Q: The target is an acetyltransferase (GNAT) domain-containing protein from Tenacibaculum: MIYKETHALSEFEKEAVRLLWNNEYPEIIQQKSKAEFDEYLSQLKNKKHILILKENEVLGWYCDFIRNNELWFAMIIDAKMQGFGEGRKLIQKAKKRNKELNGWVVIENSYLKQNKKEYKSPIEFYKKLGFKIFLNKKLESNEMNAIKIQWKSEDQCH

The starting minibinder is: SKMSDKEQLQFLLSIISPELEEDIDNIEDEEALKAILDEVLKMLKEGKSFSEIRKVVKKMIEEAQQ

Folding the sequences together gives this model.
């Protein structure tokens, strides 16, 4: 496994991440074309990526960016790599370079993932990594459910 | 408990159009926010592209800010 840090994804890497997004996230929020994914990425400020690579394959993607003067992130791990600690390693790398990590987590809705596998919420994973789960910041709809999460470094200490 | 219509809209736009997500912060008209949220959810259910949704939402935000 190689962890590649970059500020800009190659064309190959962008397509691989788009497919990873479409395979792992609910169907309703798919990145339907390269142009749409390019547009999405272009709207993110101060992007920093971390890719999990094995040979020619992108197995994980982490990106953090600035939004409303806060540090936000998104992370996707290929289903076949889930449970091997790769997500934990990505988050540990992110924590070393940031004082906070804000995110939205899509929470369980078994009908949103139509490709033969149930979507499994990573809520417990983030709790174990010291993230706060904001029960009062939860989207509940027929189409999708999500919740706000946040990690903050312990202040003034290393 | 539930997110407000504003917070739900901010979540959806963080995926669909991060630029417009920031614009939502300045809208206080709750009827306008609900209208925008309902339109986004409708367009997602219809399978509209993020580009199409972005164009519609941008116009609705501009109207709400007048």
């Amino acid at each position: 496994m190689i962890y590649k840090e970059t500020h800009a994804l190659s064309e190959f890497e962008k397509e691989a991440v788009r497919l990873l997004w479409n395979n792992e996230y609910p169907e309703i929020i798919q990145q339907k074309s390269k142009a749409e994914f390019d547009e999405y990425l272009s709207q993110l400020k101060n992007k920093k990526h971390i890719l999990i690579l094995k040979e020619n394959e992108v197995l994980g993607w982490y990106c953090d960016f600035i939004r409303n003067n806060e540090l936000w992130f998104a992370m996707i791990i290929d289903a076949k790599m889930q449970g091997f600690g790769e997500g934990r390693k990505l988050i540990q790398k992110a924590k070393k370079r940031n004082k906070e990590l804000n995110g939205w987590v899509v929470i369980e809705n078994s009908y949103l993932k139509q490709n033969k596998k149930e979507y499994k919420s990573p809520i417990e994973f983030y709790k174990k990594l010291g993230f706060k789960i904001f029960l009062n910041k939860k989207l509940e709809s027929n189409e999708m459910n999500a919740i706000k999460i946040q990690w903050k470094s312990e202040d003034q200490c290393h | 408990s539930k997110m407000s219509d504003k917070e739900q809209l901010q979540f959806l736009l963080s995926i669909i159009s991060p630029e417009l997500e920031e614009d939502i912060d300045n809208i206080e008209d709750e009827e306008a926010l609900k209208a925008i949220l309902d339109e986004v959810l409708k367009m997602l259910k219809e399978g509209k592209s993020f580009s199409e949704i972005r164009k519609v939402v941008k116009k609705m935000i501009e109207e709400a800010q007048q």

A: All structures and outcomes here are computed predictions, and none is confirmed by experiment.

Q: How would P18Y, E21G and E22Y in the binder change its interaction with the target?

A: They are predicted to weaken it greatly, so the starting design remains the reference, the best so far. In binder helix 2, P18 rests against target Y40, Q43 and L44, while E21 and E22 form salt bridges with target R67 and K45. The variant has no reliable placement. Losing both charge pairs is a plausible cause, but the three effects can't be separated.

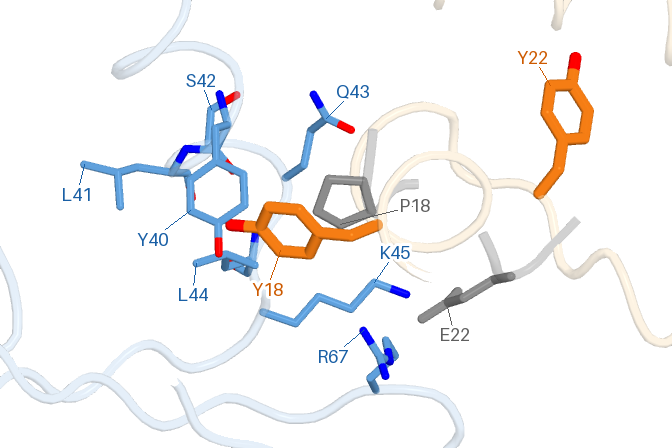
P18Y and E22Y overlaid on the reference pose, with old side chains gray, new ones orange, and target residues including Y40, Q43, K45 and R67 blue. These views use one predicted model apiece and draw its polar contacts as dashes; the text goes by what most predictions agree on, which may be fewer bonds.

Q: If I15Y, F50I and S51D went into the binder, would the complex be more or less stable?

A: About equally stable in the prediction, so the reference stands. In helix 1, Y15 keeps isoleucine's contacts with target W21 and I29 and adds Y25. In helix 4, I50 loses target I29 and Q30, and D51 puts a negative charge beside target E36. Binder R54 also loses its salt bridge to target E39. Gains and losses may cancel.

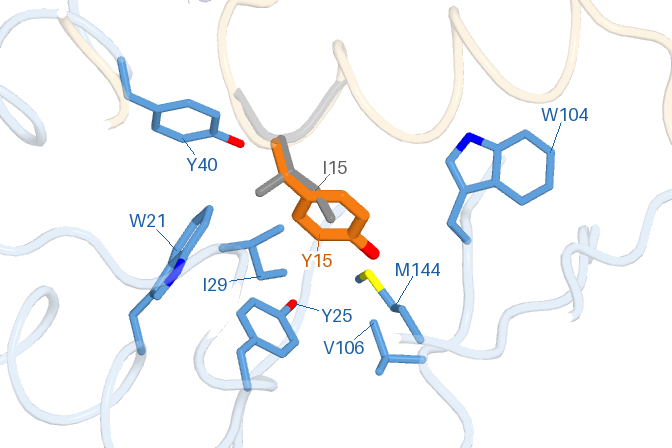
I15Y among target residues including W21, Y25 and I29.

Q: Would you expect F50H alone to loosen the binder's hold?

A: No, the modelled hold is about the same, and the reference keeps F50. Histidine trades packing against target I29, Q30 and Q31 for packing against E36. The hydrogen bond to E36 survives, since it comes from the binder's backbone. The phenyl ring appears replaceable.

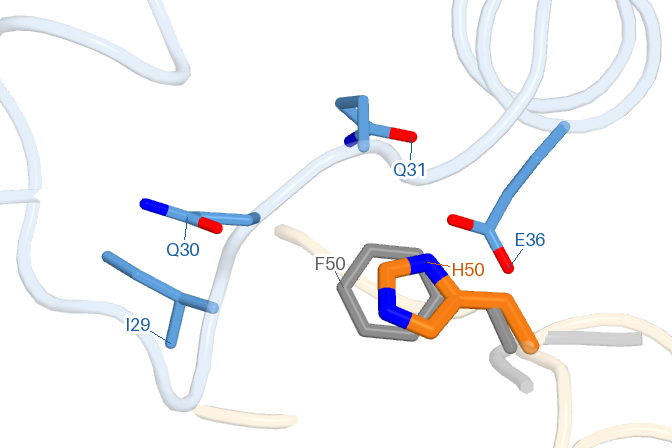
F50H beside target I29, Q30, Q31 and E36.

Q: If F11R were adopted, would it be worth keeping for binding?

A: No, predicted binding falls sharply. F11, in helix 1, lies against target W104, M144 and A146, and with arginine there no dependable complex emerges. That patch is hydrophobic, so it probably suits a nonpolar ring far better than a charged group that must shed water to enter.

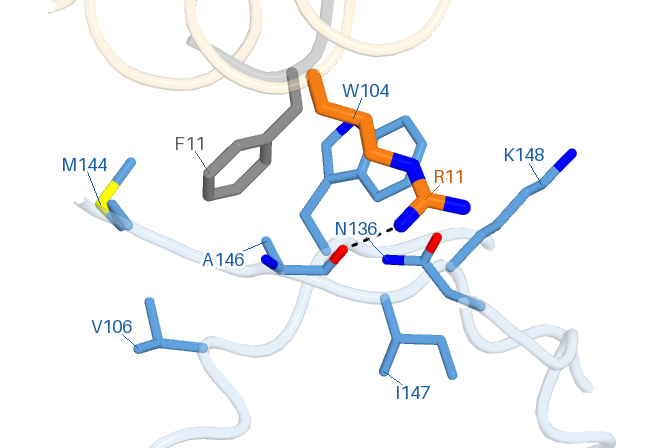
F11R with target residues including W104, V106, M144 and A146.

Q: Would dropping D23L from the panel mean missing a better binder?

A: Yes, it is predicted to bind better, and it joins the reference. Neither aspartate nor leucine at this helix 2 position touches the target consistently, so the contacts don't explain the gain. Leucine favors helices more than aspartate does and might steady the binder.

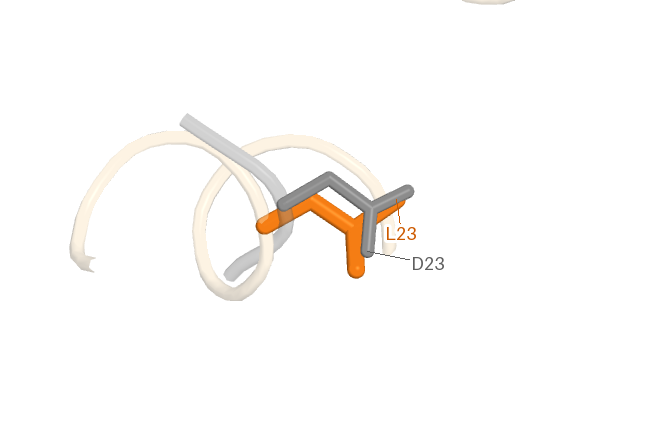
D23L, with no target residue near enough to be drawn.

Q: How would F11Y, S17N and F50Y together change the interaction?

A: They would weaken it greatly, by the prediction, and are discarded. In the reference, F11 sits against target W104, V106, M144 and A146, loop residue S17 hydrogen-bonds to target Q43, and F50 covers target I29 to Q31. The variant's placement is uncertain. A hydroxyl in the hydrophobic patch or a larger loop residue could hurt, but this round isolates neither.

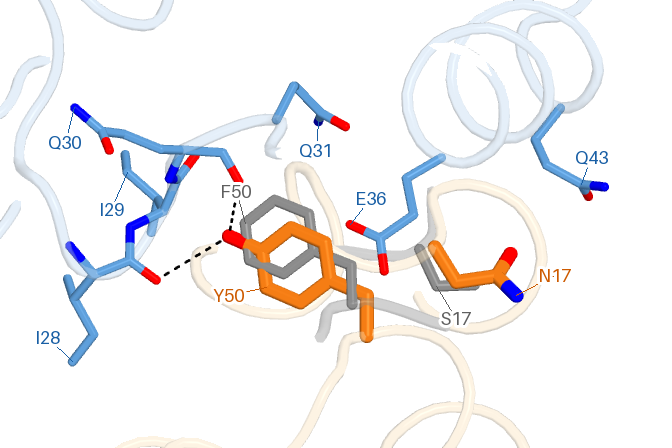
F50Y and S17N near target residues including Q30, E36 and Q43.

Q: With Q8S in the binder, would the complex be more or less stable?

A: Its computed stability is about equal, so Q8 stays. This helix 1 glutamine contacts target L139 and N142 and hydrogen-bonds to the latter, whereas the shorter serine only grazes L139. Those contacts apparently contribute little.

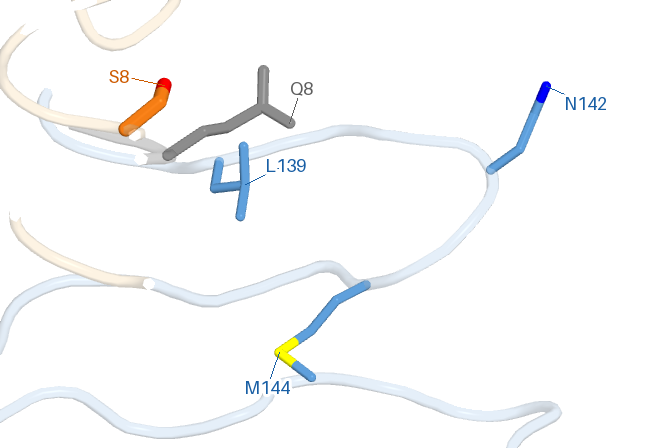
Q8S beside target L139, N142 and M144.

Q: Would you expect S17E to loosen the hold?

A: Yes, the predicted hold loosens greatly, and S17 stays. Serine hydrogen-bonds to target Q43, while the glutamate variant can't be placed with confidence. The loop may need a small side chain here, and a negative charge near target E39 could add repulsion.

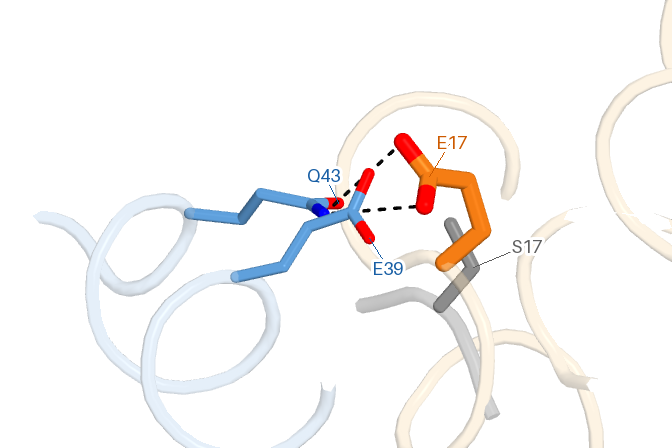
S17E beside target E39 and Q43.

Q: Would E7R be worth keeping for binding purposes?

A: Yes, predicted binding improves, and R7 enters the reference. Before the substitution, this helix 1 position only brushes target W104. Arginine also reaches target F134, N136 and K148, all lightly. Elsewhere, binder S4 now meets target L139, and binder L12 meets target M144. The benefit may come from better seating of the whole helix, since R7 itself forms no salt bridge.

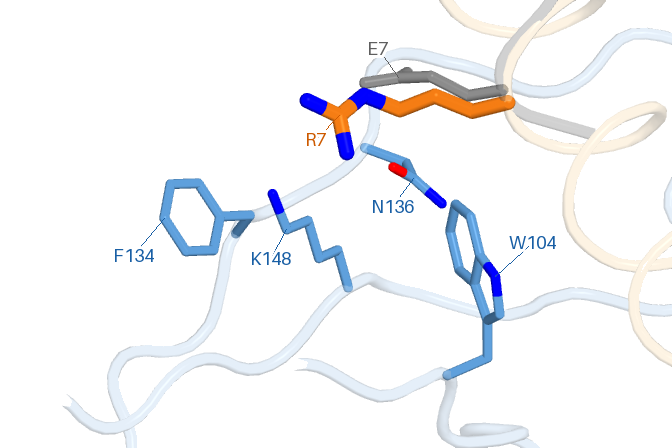
E7R with target W104, F134, N136 and K148.

Q: If I left out the combination of S1D, S4F and F11D, would I miss a better binder?

A: No, it is expected to bind far worse and can be left out. Binder S1 has no lasting target contact, S4 touches target L139, and F11 occupies the patch around target W104. The variant has no trustworthy pose. Aspartate in that nonpolar patch is the likeliest culprit, given F11R, though the other substitutions may contribute.

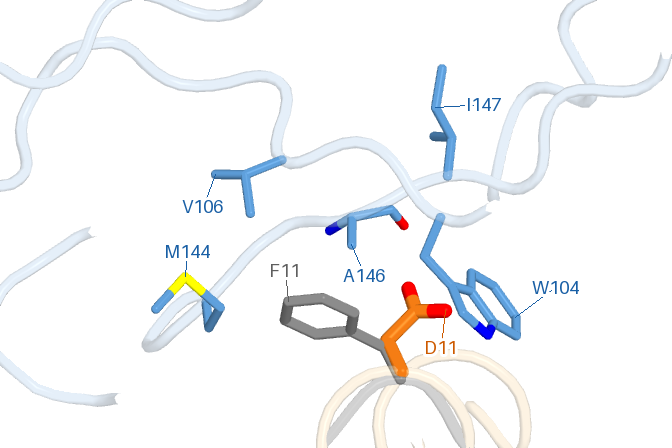
F11D overlaid on the reference pose, with target residues including W104, V106, M144 and A146.

Q: What would S4A, L12F and F50H do to the interaction?

A: They are predicted to strengthen it, and all three carry forward. A4 retains the contact with target L139. F12 keeps leucine's contact with target M144 and extends to I29, which position 50 gives up as histidine settles against target E36. Binder I15 gains a backbone hydrogen bond to target Q31, while binder R54 loses its salt bridge to target E39. F50H changes little alone, so wider hydrophobic coverage by F12 is a reasonable but unproven explanation.

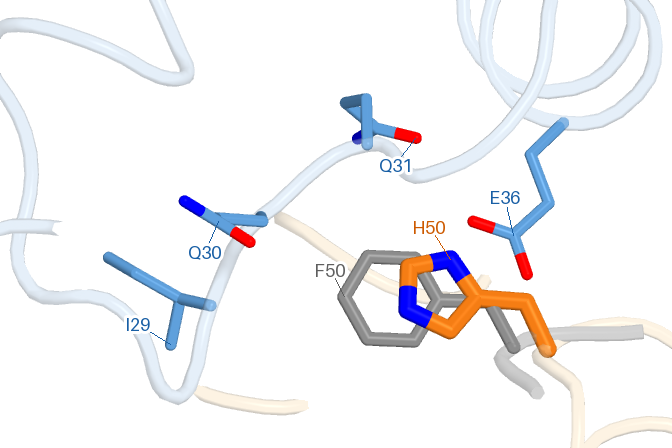
F50H with target I29, Q30, Q31 and E36.

Q: If E21P went in, would the complex be more or less stable?

A: Less stable, as modelled, so the reference is unchanged. E21 engages target R67 through packing, a salt bridge and a backbone hydrogen bond, and it also hydrogen-bonds to target W104. Proline keeps none of this, and the neighboring salt bridge from binder E22 to target K45 disappears too. Proline has neither a charge nor a backbone NH, and it may also distort helix 2.

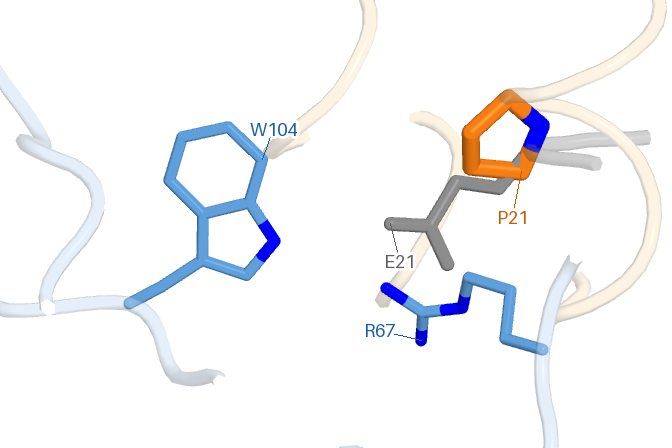
E21P beside target R67 and W104.

Q: Would you expect F11Y, E21Y and L41H to loosen the binder's hold?

A: Yes, the computed hold loosens, and none is kept. Y11 stays in the hydrophobic patch but lacks the contact F11 now has with target I29. Y21 lies against target R67 and W104 without glutamate's salt bridge or hydrogen bonds. In helix 3, L41 packs against target E143, whereas histidine only skims E143 and Y111. Any of these losses could matter.

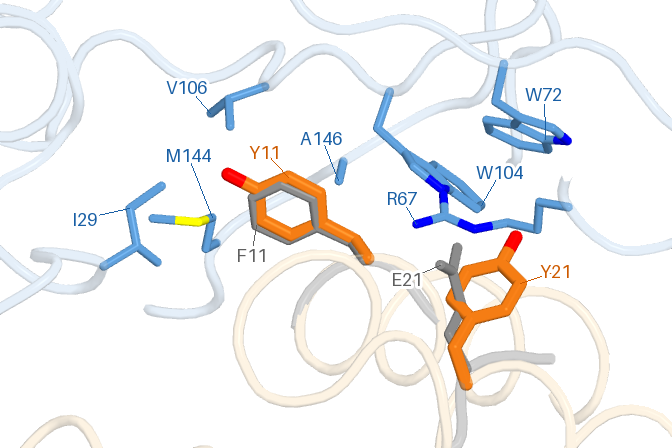
F11Y and E21Y among target residues including I29, R67, W104 and M144.

Q: If Q10L were adopted, would it be worth keeping?

A: Not especially; predicted binding barely changes, and Q10 stays. Both side chains rest against target W104 from helix 1, so extra hydrophobicity here seems to offer little. Binder E21 loses its backbone hydrogen bond to target R67 without an evident net cost.

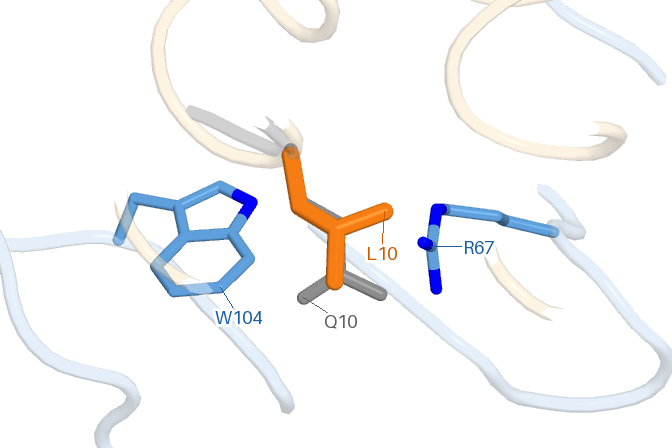
Q10L beside target R67 and W104.

Q: Would passing over P18A, E19K and E21D mean missing a better binder?

A: No, that variant is predicted to bind about the same, and the reference stands. A18 loses proline's packing against target Y40 and L44 but gains a backbone hydrogen bond to Q43. K19 contacts target Q43 just as glutamate does, despite the reversed charge. D21 gives up the hydrogen bond to target W104 yet preserves the interactions with R67, suggesting that either acid can serve.

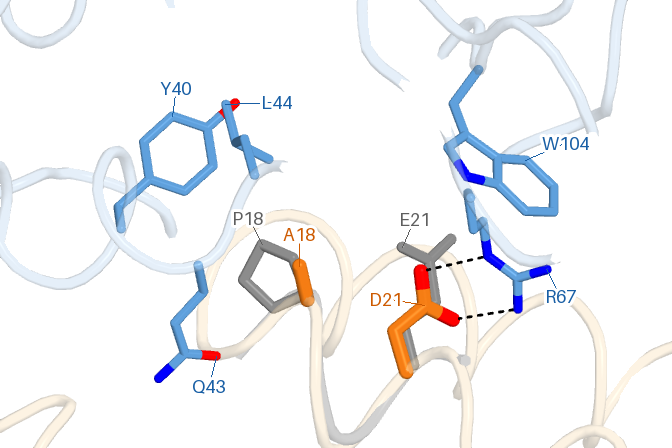
P18A and E21D with target Y40, Q43, L44, R67 and W104.

Q: How would E21D, S49T and H50Y change the interaction?

A: They would strengthen it, according to the prediction, and all three join the reference. D21 again holds target R67 while losing W104, and T49 in the loop, like serine, hardly reaches target E36. Y50 keeps histidine's contacts with E36 and adds packing against target Q30 and a hydrogen bond to its backbone. That makes tyrosine a plausible contributor, although it isn't tested alone. It also suggests that Y50 need not be to blame in the earlier round with F11Y and S17N.

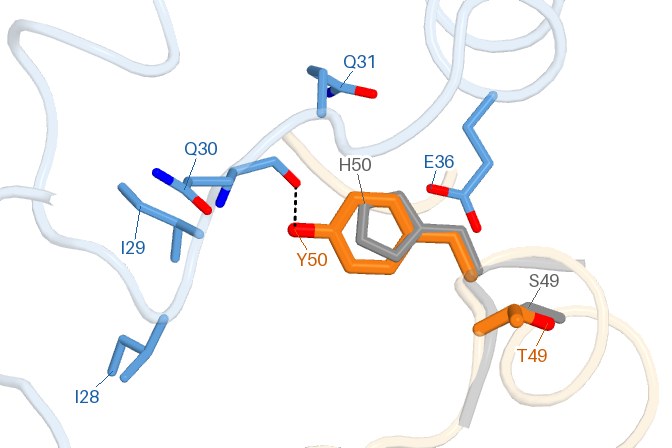
H50Y and S49T near target I28, I29, Q30, Q31 and E36.

Q: With E22M, L37M and R54H, would the complex be more or less stable?

A: Less stable in the prediction, so they are set aside. M22 still lies against target K45, R67 and N68, but it loses glutamate's salt bridge to K45 and hydrogen bond to the N68 backbone. Faint contacts also vanish between binder position 37 and target L139, and between binder position 54 and target E39 and Q43. The lost acid is the clearest chemical change, though its share is uncertain.

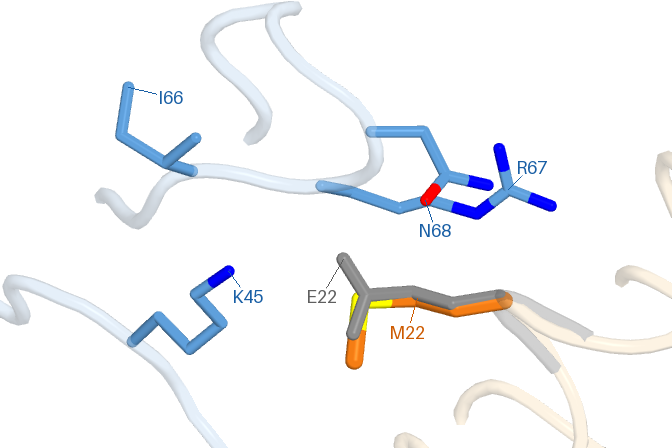
E22M beside target K45, I66, R67 and N68.

Q: Would F11M, S17D and E19D loosen the hold?

A: Yes, the modelled hold is far looser, and the reference stays. M11 retains target W104, M144 and A146 but loses I29 and V106. D17 still hydrogen-bonds to target Q43, while D19 touches Q43 without the former backbone hydrogen bond. New contacts from binder A4 and R7 to target N136 don't compensate. Reduced hydrophobic coverage and an acid at position 17 both echo earlier rounds, and either could be responsible.

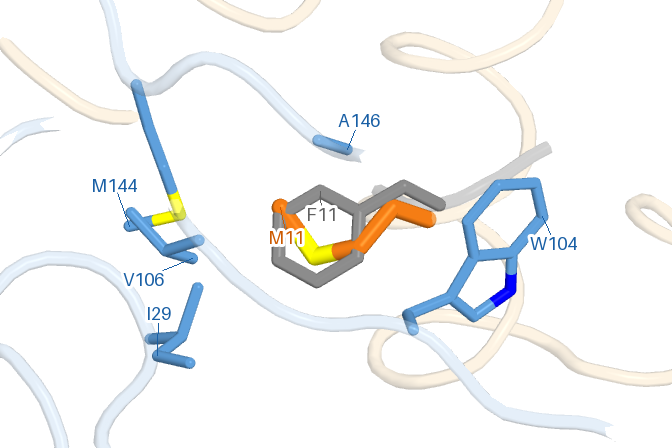
F11M among target I29, W104, V106, M144 and A146.

Q: Would R7I, F11A and S14Y be worth keeping for binding?

A: No, predicted binding declines. I7 keeps target W104 and exchanges F134 for N136. A11 makes only glancing contact with the patch that phenylalanine fills. Where S14 just brushes target Y40 and W104, tyrosine packs against target F65, R67, W72 and W104 and hydrogen-bonds to the backbone of F73. Those additions may offset some of the loss at position 11, but no round tests S14Y separately.

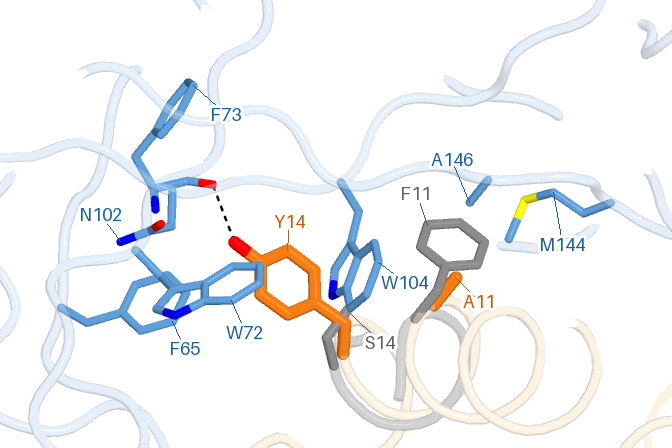
S14Y and F11A with target residues including F65, W72, F73, W104 and M144.

Q: Which design comes out best overall?

A: The reference carrying S4A, E7R, L12F, E21D, D23L, S49T and F50Y, which has a confidently modelled interface and is predicted to bind far better than the start: SKMADKRQLQFFLSIISPELDELIDNIEDEEALKAILDEVLKMLKEGKTYSEIRKVVKKMIEEAQQ

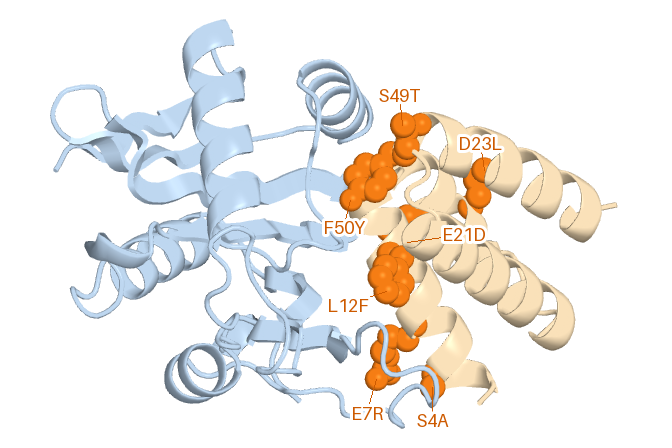
The whole final complex, with the target pale blue, the binder pale orange, and side chains that differ from the start as orange spheres.

Q: What does this target want from a binder?

A: The predictions favor a hydrophobic face on helix 1, centered on F11 against target I29, W104, V106, M144 and A146. Binder F12 and I15 extend that face across target M144, I29 and W21. On helix 2, they favor acids: aspartate or glutamate at binder position 21 for target R67, and glutamate at 22 for target K45. Between those helices, they favor a small, neutral serine at 17, hydrogen-bonded to target Q43.

Binder position 50 is more tolerant, perhaps because its bond to target E36 uses the backbone, and tyrosine there adds a hydrogen bond to target Q30. Binder R7 and L23 each improve predicted binding as single substitutions, while positions 8 and 10 accept the replacements tried.

The predictions argue most directly against arginine at 11, glutamate at 17 and proline at 21. More broadly, every variant that replaces F11 or S17, or removes the acid at 21 or 22, fares worse, although most carry other substitutions too.